# Side-chain swaps in a minibinder for a bacterial endonuclease domain-containing protein

The target is an endonuclease domain-containing protein from bacteria.

Target sequence: MSPHPLRDRSRELRKNATKQEKRLWHQYLNSFPVRMHRQMVLGNYIVDFYCHKAKLVVEIDGGQHFDDEGLKKDEFRTAWLESQGLIVLRFTNLEVDRNFFEVCERIREVVDQRLVELTDR

Starting binder: MTRREIRRELRRWEAFYRSFLRAMREQRRNAGRPGYGRVESNLRAGERIAAELRAKVEELRRLLA

Backbone model:
Amino acid sequence: MSPHPLRDRSRELRKNATKQEKRLWHQYLNSFPVRMHRQMVLGNYIVDFYCHKAKLVVEIDGGQHFDDEGLKKDEFRTAWLESQGLIVLRFTNLEVDRNFFEVCERIREVVDQRLVELTDR
Amino acid sequence: MTRREIRRELRRWEAFYRSFLRAMREQRRNAGRPGYGRVESNLRAGERIAAELRAKVEELRRLLA
């Protein structure tokens, strides 16, 4: 870990930008019947949430990716994760704030579907 | 599962259910506020999840009966 003030502030800002992540984790995913992980390292990426049994990544995007470079980075990230056999669900902070239970339900639905698909092997 | 394991799971699922119901009550108090579009749809999703949590709690209670 670097002691450089800008890296420390960047890490702190990233932790603070996880307000919606903290809500989703503490109110739903931490108690989810299939094990969920926070801040899982996959390749060169740290994903917000990961379900190994469902091969599912869940990411909360702050909705600040308005420029083309931000969108391209998200596309490369998603393509790499998908190339590893993972499903990627993305939600905005606004969706988590205003449609929280729909987000929860969508996650459950995808997990349930994936467990069926992967168990039938 | 042993009865002790079932009781531990029941306590966990009951706590989850209660916490989830609390979150739903808070969301209902916000109903009708500006910027809370699709409030009815979101609350119905919550109700479906709550029903599933309740069913799991009831299942575990039956195993202890």

All structures and binding outcomes here are computed predictions, and none comes from an experiment.

## The binder's loop and the contact with target P33

The first step swaps G to F at position 35, in the binder's loop, where the glycine backbone hydrogen-bonds to target R98. Predicted affinity decreases, and the swap is dropped. F35 makes no steady contact with the target, perhaps because the loop needs glycine's flexibility to reach R98.

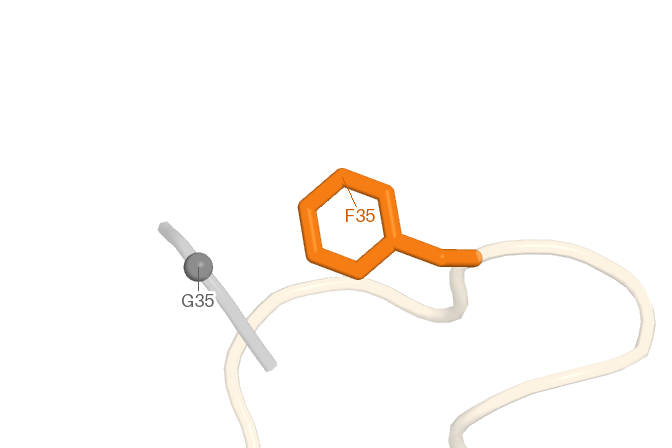
G to F at binder position 35, with the old binder laid onto the new pose, the old residue gray and the new orange; target residues, blue in close-ups, are too distant to be drawn. In every panel, a dashed line is a polar contact in that particular model; some don't hold up in repeat predictions, and the text doesn't count them.

Next comes W to Y at position 13, in the binder's first helix, where tryptophan rests against target P33. Predicted affinity holds level, so W13 stays. Tyrosine also lies on the proline, suggesting that either aromatic ring can cover it.

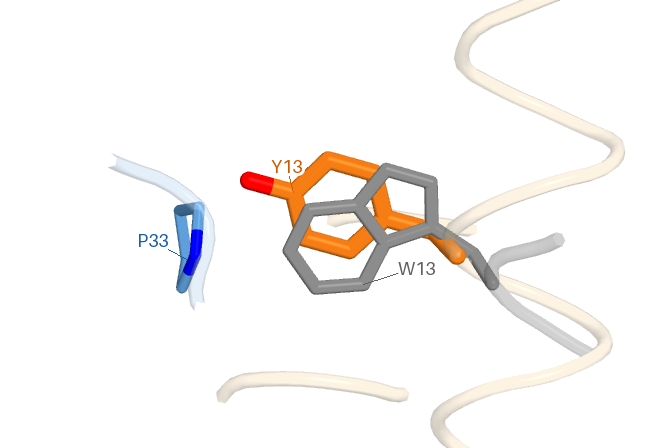
W to Y at binder position 13, with target P33.

## The charged face at target E105 and R108

In the binder's second helix, E52 forms a salt bridge with target R108. Swapping E to R at position 52 sharply decreases predicted affinity and is rejected. The variant cannot be placed on the target with confidence, but putting one positive charge opposite another is the likely cause.

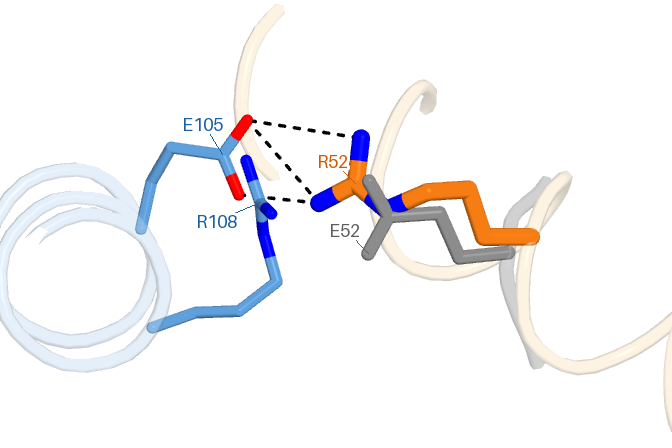
E to R at binder position 52, with target E105 and R108.

A turn earlier, R to L at position 48 replaces the arginine that pairs with target E105. The result is a large decrease in predicted affinity, and R48 is retained. Again the pose is uncertain. Leucine cannot form a salt bridge and would probably leave the glutamate without a partner.

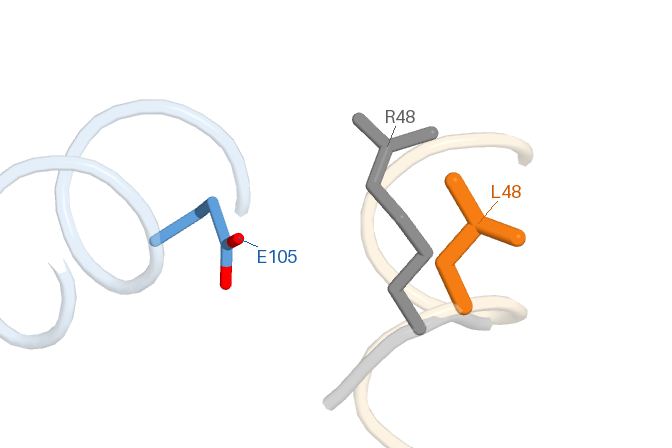
R to L at binder position 48, with target E105.

## The target surface from H26 to S31

The next step is F to R at position 16, in the first helix, whose ring sits against target Y28 and S31. Predicted affinity decreases steeply, so the phenylalanine remains. R16 touches S31 and hydrogen-bonds to its backbone, but loses Y28. The new bond apparently cannot make up for the aromatic packing.

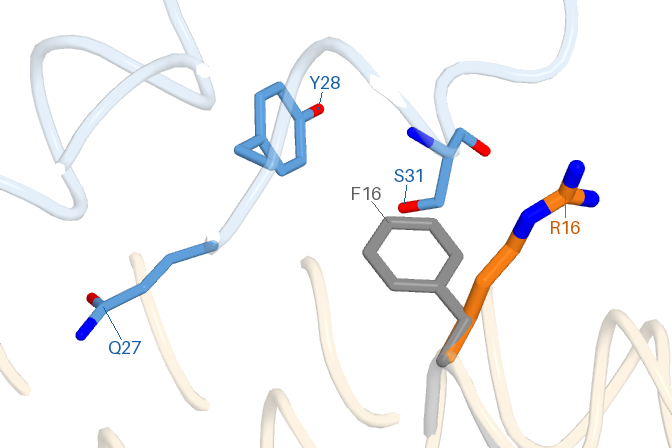
F to R at binder position 16, with target Q27, Y28 and S31.

S to N at position 19 changes a first-helix serine that has no steady target contact. Predicted affinity increases, making this the best design so far. N19 hydrogen-bonds to the backbone of target H26, while binder R38 loses its hydrogen bond to target N99. The longer amide side chain probably spans a gap that serine cannot.

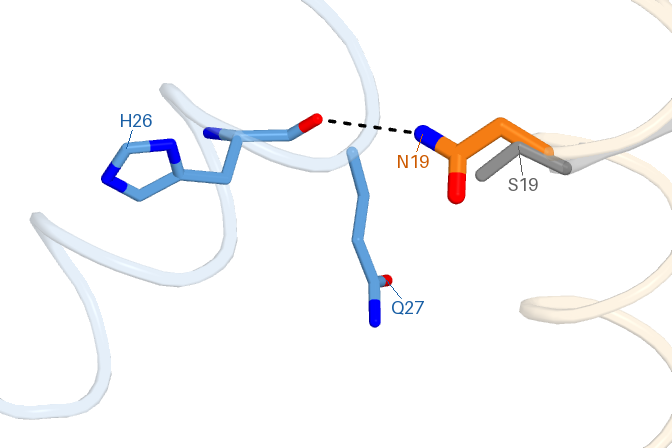
S to N at binder position 19, with target H26 and Q27.

## Aromatic and charged contacts along the helices

With N19 in place, W to Y at position 13 again replaces the ring lying on target P33. There is no appreciable change in predicted affinity, and the swap is not kept. This time tyrosine only grazes the proline, and binder N19 loses its bond to target H26. The contacts do not explain why these losses cost so little.

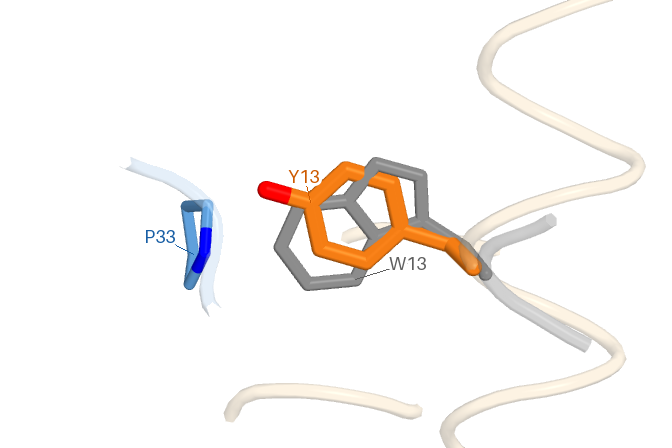
W to Y at binder position 13 in the N19 design, with target P33.

Binder F20, in the first helix, nestles against target Y28 and F101. The swap of F to Y at position 20 brings a large decrease in predicted affinity and is discarded. Y20 touches the same rings, and binder A45 even gains contact with target E105, so the contacts give no explanation. Possibly the added hydroxyl is buried without a hydrogen-bond partner.

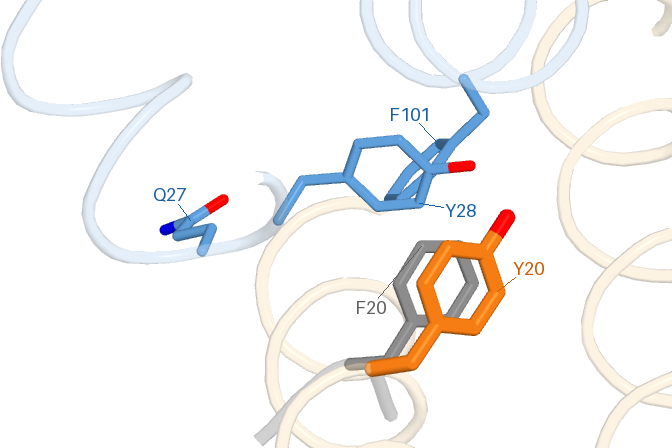
F to Y at binder position 20, with target Q27, Y28 and F101.

E to D at position 52 shortens the acid that pairs with target R108. Predicted affinity is essentially unchanged, and E52 stays. Aspartate keeps the salt bridge, and binder F16 picks up contact with target F32. Together with the arginine swap, this suggests that charge matters more than length here.

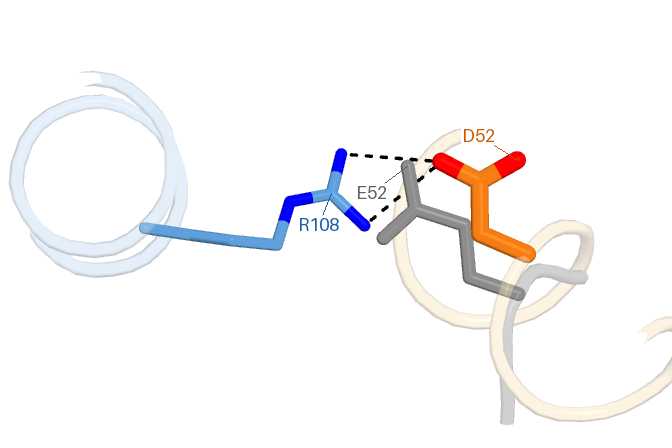
E to D at binder position 52, with target R108.

## The target loop at F32 and P33

R to K at position 12 alters a first-helix arginine with no lasting hold on the target. The swap increases predicted affinity and joins N19 in the best design so far. K12 hydrogen-bonds to the backbone of target P33. Binder F16 gains contact with target F32 and P33, and binder N19 bonds to the backbone of target Q27. Meanwhile, binder A23 leaves target F101 and binder G35 loses its bond to target R98. Lysine's smaller charged tip may let the helix settle closer to the target loop, so the benefit may extend beyond its own bond.

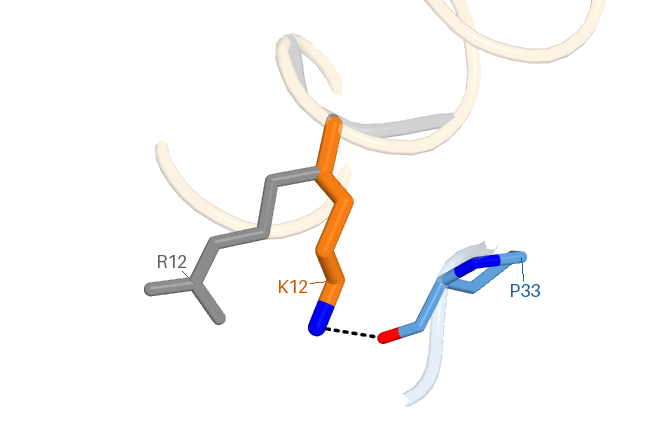
R to K at binder position 12, with target P33 and the old binder laid onto the new pose.

Beside the new lysine, W to Y at position 13 once more exchanges the ring covering target P33. Predicted affinity stays about the same, and tryptophan is retained. Y13 rests on the proline too, so tolerance for either ring seems to survive the neighboring change.

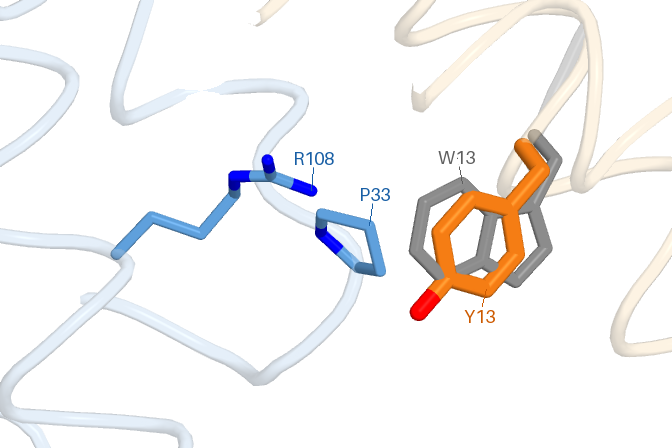
W to Y at binder position 13 in the K12 design, with target P33 and R108.

## The first helix along target R23, Q27 and F101

In the best design so far, binder Q27 hydrogen-bonds to target R23 and leans on target F101. Swapping Q to N at position 27 leaves predicted affinity much as it was and is not adopted. The shorter amide still touches F101 but no longer bonds to R23, which suggests that this bond contributes little.

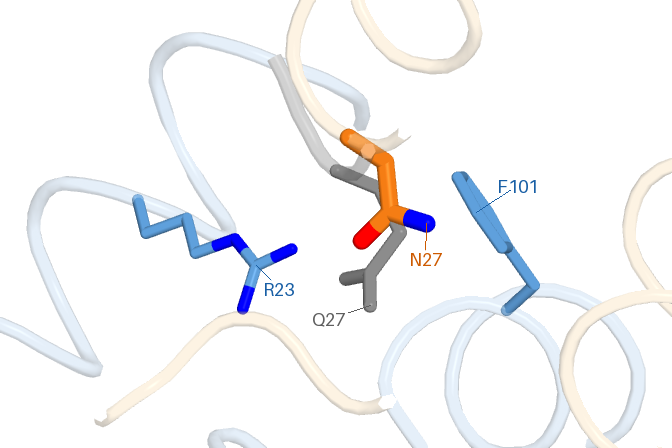
Q to N at binder position 27, with target R23 and F101.

R to A at position 29 trims a first-helix side chain that makes no steady target contact. Predicted affinity hardly moves, and R29 stays. Alanine makes no steady contact either, as expected for a position outside the interface.

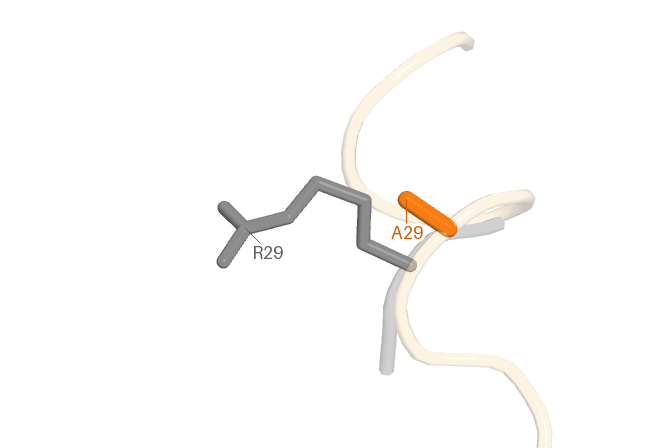
R to A at binder position 29, with no target residue near enough to be drawn.

By now, binder N19 hydrogen-bonds to target N30 and S31 and to the backbone of target H26 and Q27. With N to L at position 19, predicted affinity decreases, so asparagine is kept. Leucine merely rests against target Q27, while binder A45 gains contact with target E105. Leucine is similar in size but nonpolar, and serine is polar but shorter, so this site appears to need both reach and hydrogen bonding.

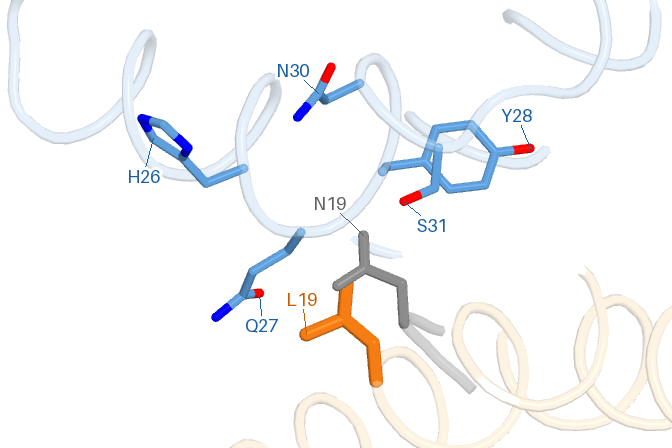
N to L at binder position 19, with target H26, Q27, Y28, N30 and S31.

A to P at position 23 replaces a first-helix alanine that sits against target Q27. A decrease in predicted affinity follows, and the swap is set aside. Proline touches both target Q27 and F101, but binder Q27 loses its bond to target R23, and binder N42 no longer packs against target E102. Proline lacks the backbone NH that a helix relies on, so it may distort the helix and shift these contacts.

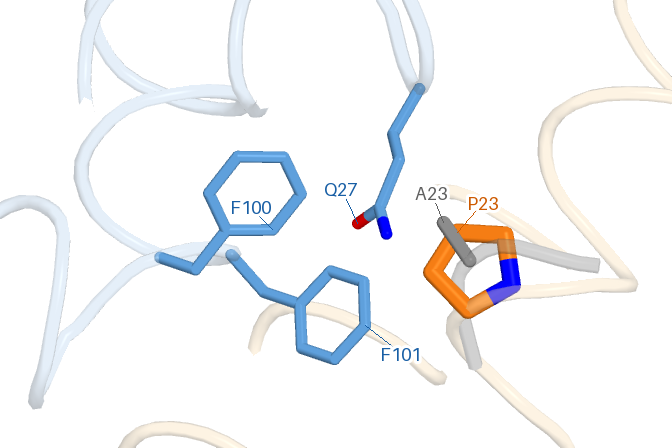
A to P at binder position 23, with target Q27, F100 and F101.

M to Q at position 24 changes the neighboring methionine, which lies against target F101. Predicted affinity is little affected, and M24 remains. Glutamine keeps the contact, probably because its similarly long, flexible chain can lie along the ring.

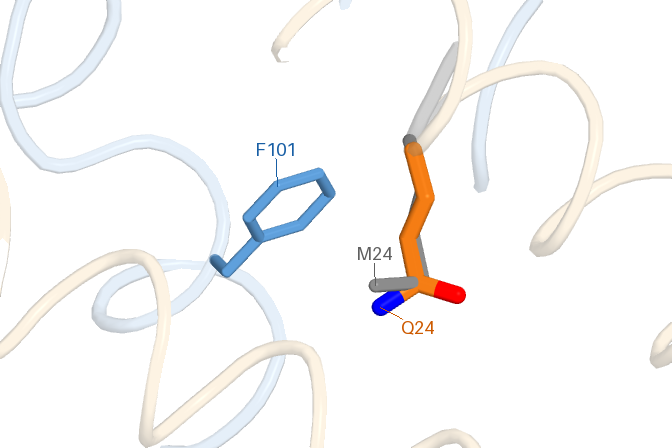
M to Q at binder position 24, with target F101.

## The second helix at target F101

Binder G46 only brushes target F101. Swapping G to T at position 46 greatly decreases predicted affinity, and glycine is kept. No reliable pose emerges, so the cause is uncertain. Threonine branches right next to the backbone and may crowd F101 or the binder's other helix.

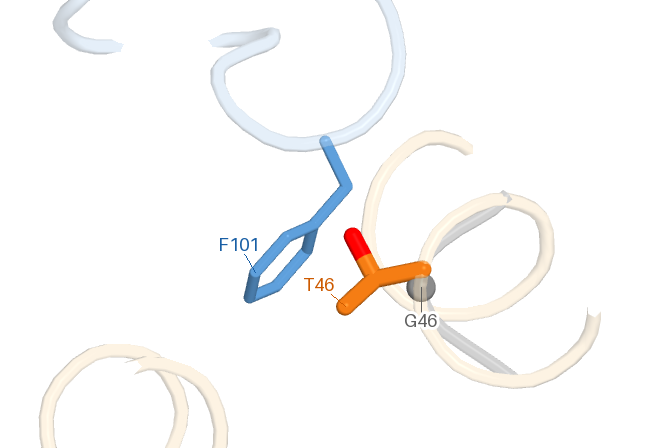
G to T at binder position 46, with target F101 and the variant laid onto the earlier design's pose.

G to F at position 46 puts an aromatic ring at the same point of light contact with target F101. Predicted affinity decreases sharply here too, and the swap is rejected. This pose is also unreliable. That a small polar side chain and a large nonpolar one fare alike points to a lack of room.

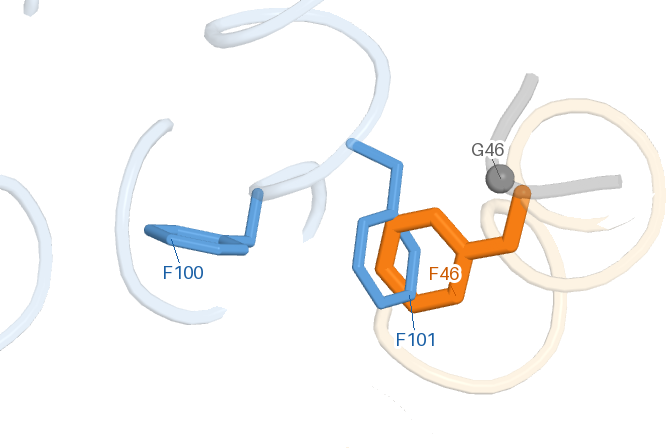
G to F at binder position 46, with target F100 and F101 and the variant laid onto the earlier design's pose.

## The resulting design and what the target favors

The best design overall carries S to N at position 19 and R to K at position 12. Its predicted affinity is far higher than that of the starting binder, and its interface is modelled with confidence.

Final binder: MTRREIRRELRKWEAFYRNFLRAMREQRRNAGRPGYGRVESNLRAGERIAAELRAKVEELRRLLA

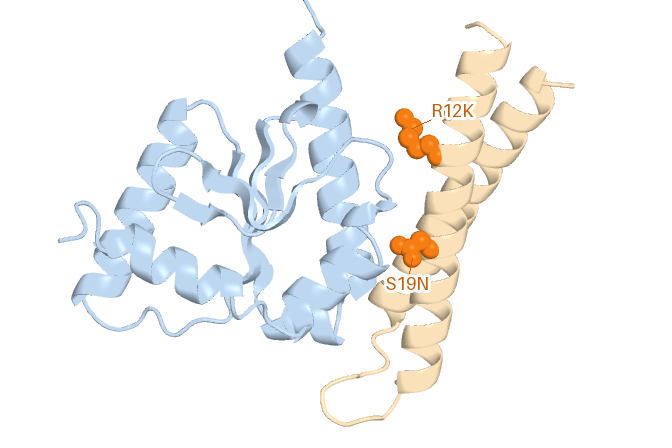
The whole final complex, with the target pale blue, the binder pale orange and the side chains that differ from the start as orange spheres.

The predictions favor phenylalanine at binder positions 16 and 20, around target Y28 and F101, and glycine at position 46, where space appears tight. Beside this core, they favor asparagine at binder position 19, bonding to the target's H26 to S31 stretch, and lysine at position 12, reaching the backbone of target P33. On the second helix, they favor complementary charges: arginine at position 48 for target E105, and either acid at position 52 for target R108.

Binder N42 hydrogen-bonds to the target backbone from F100 to E102, with binder S41, A45 and I49 making contacts nearby. These look important in the model, but no swap tests them. There is latitude in the binder for tyrosine at position 13, glutamine at 24, asparagine at 27 and alanine at 29, each tried separately.

The predictions argue against arginine at binder position 16, leucine at 19, tyrosine at 20, proline at 23, and added bulk at 35 or 46. They also disfavor removing the positive charge at position 48 or reversing the negative charge at position 52.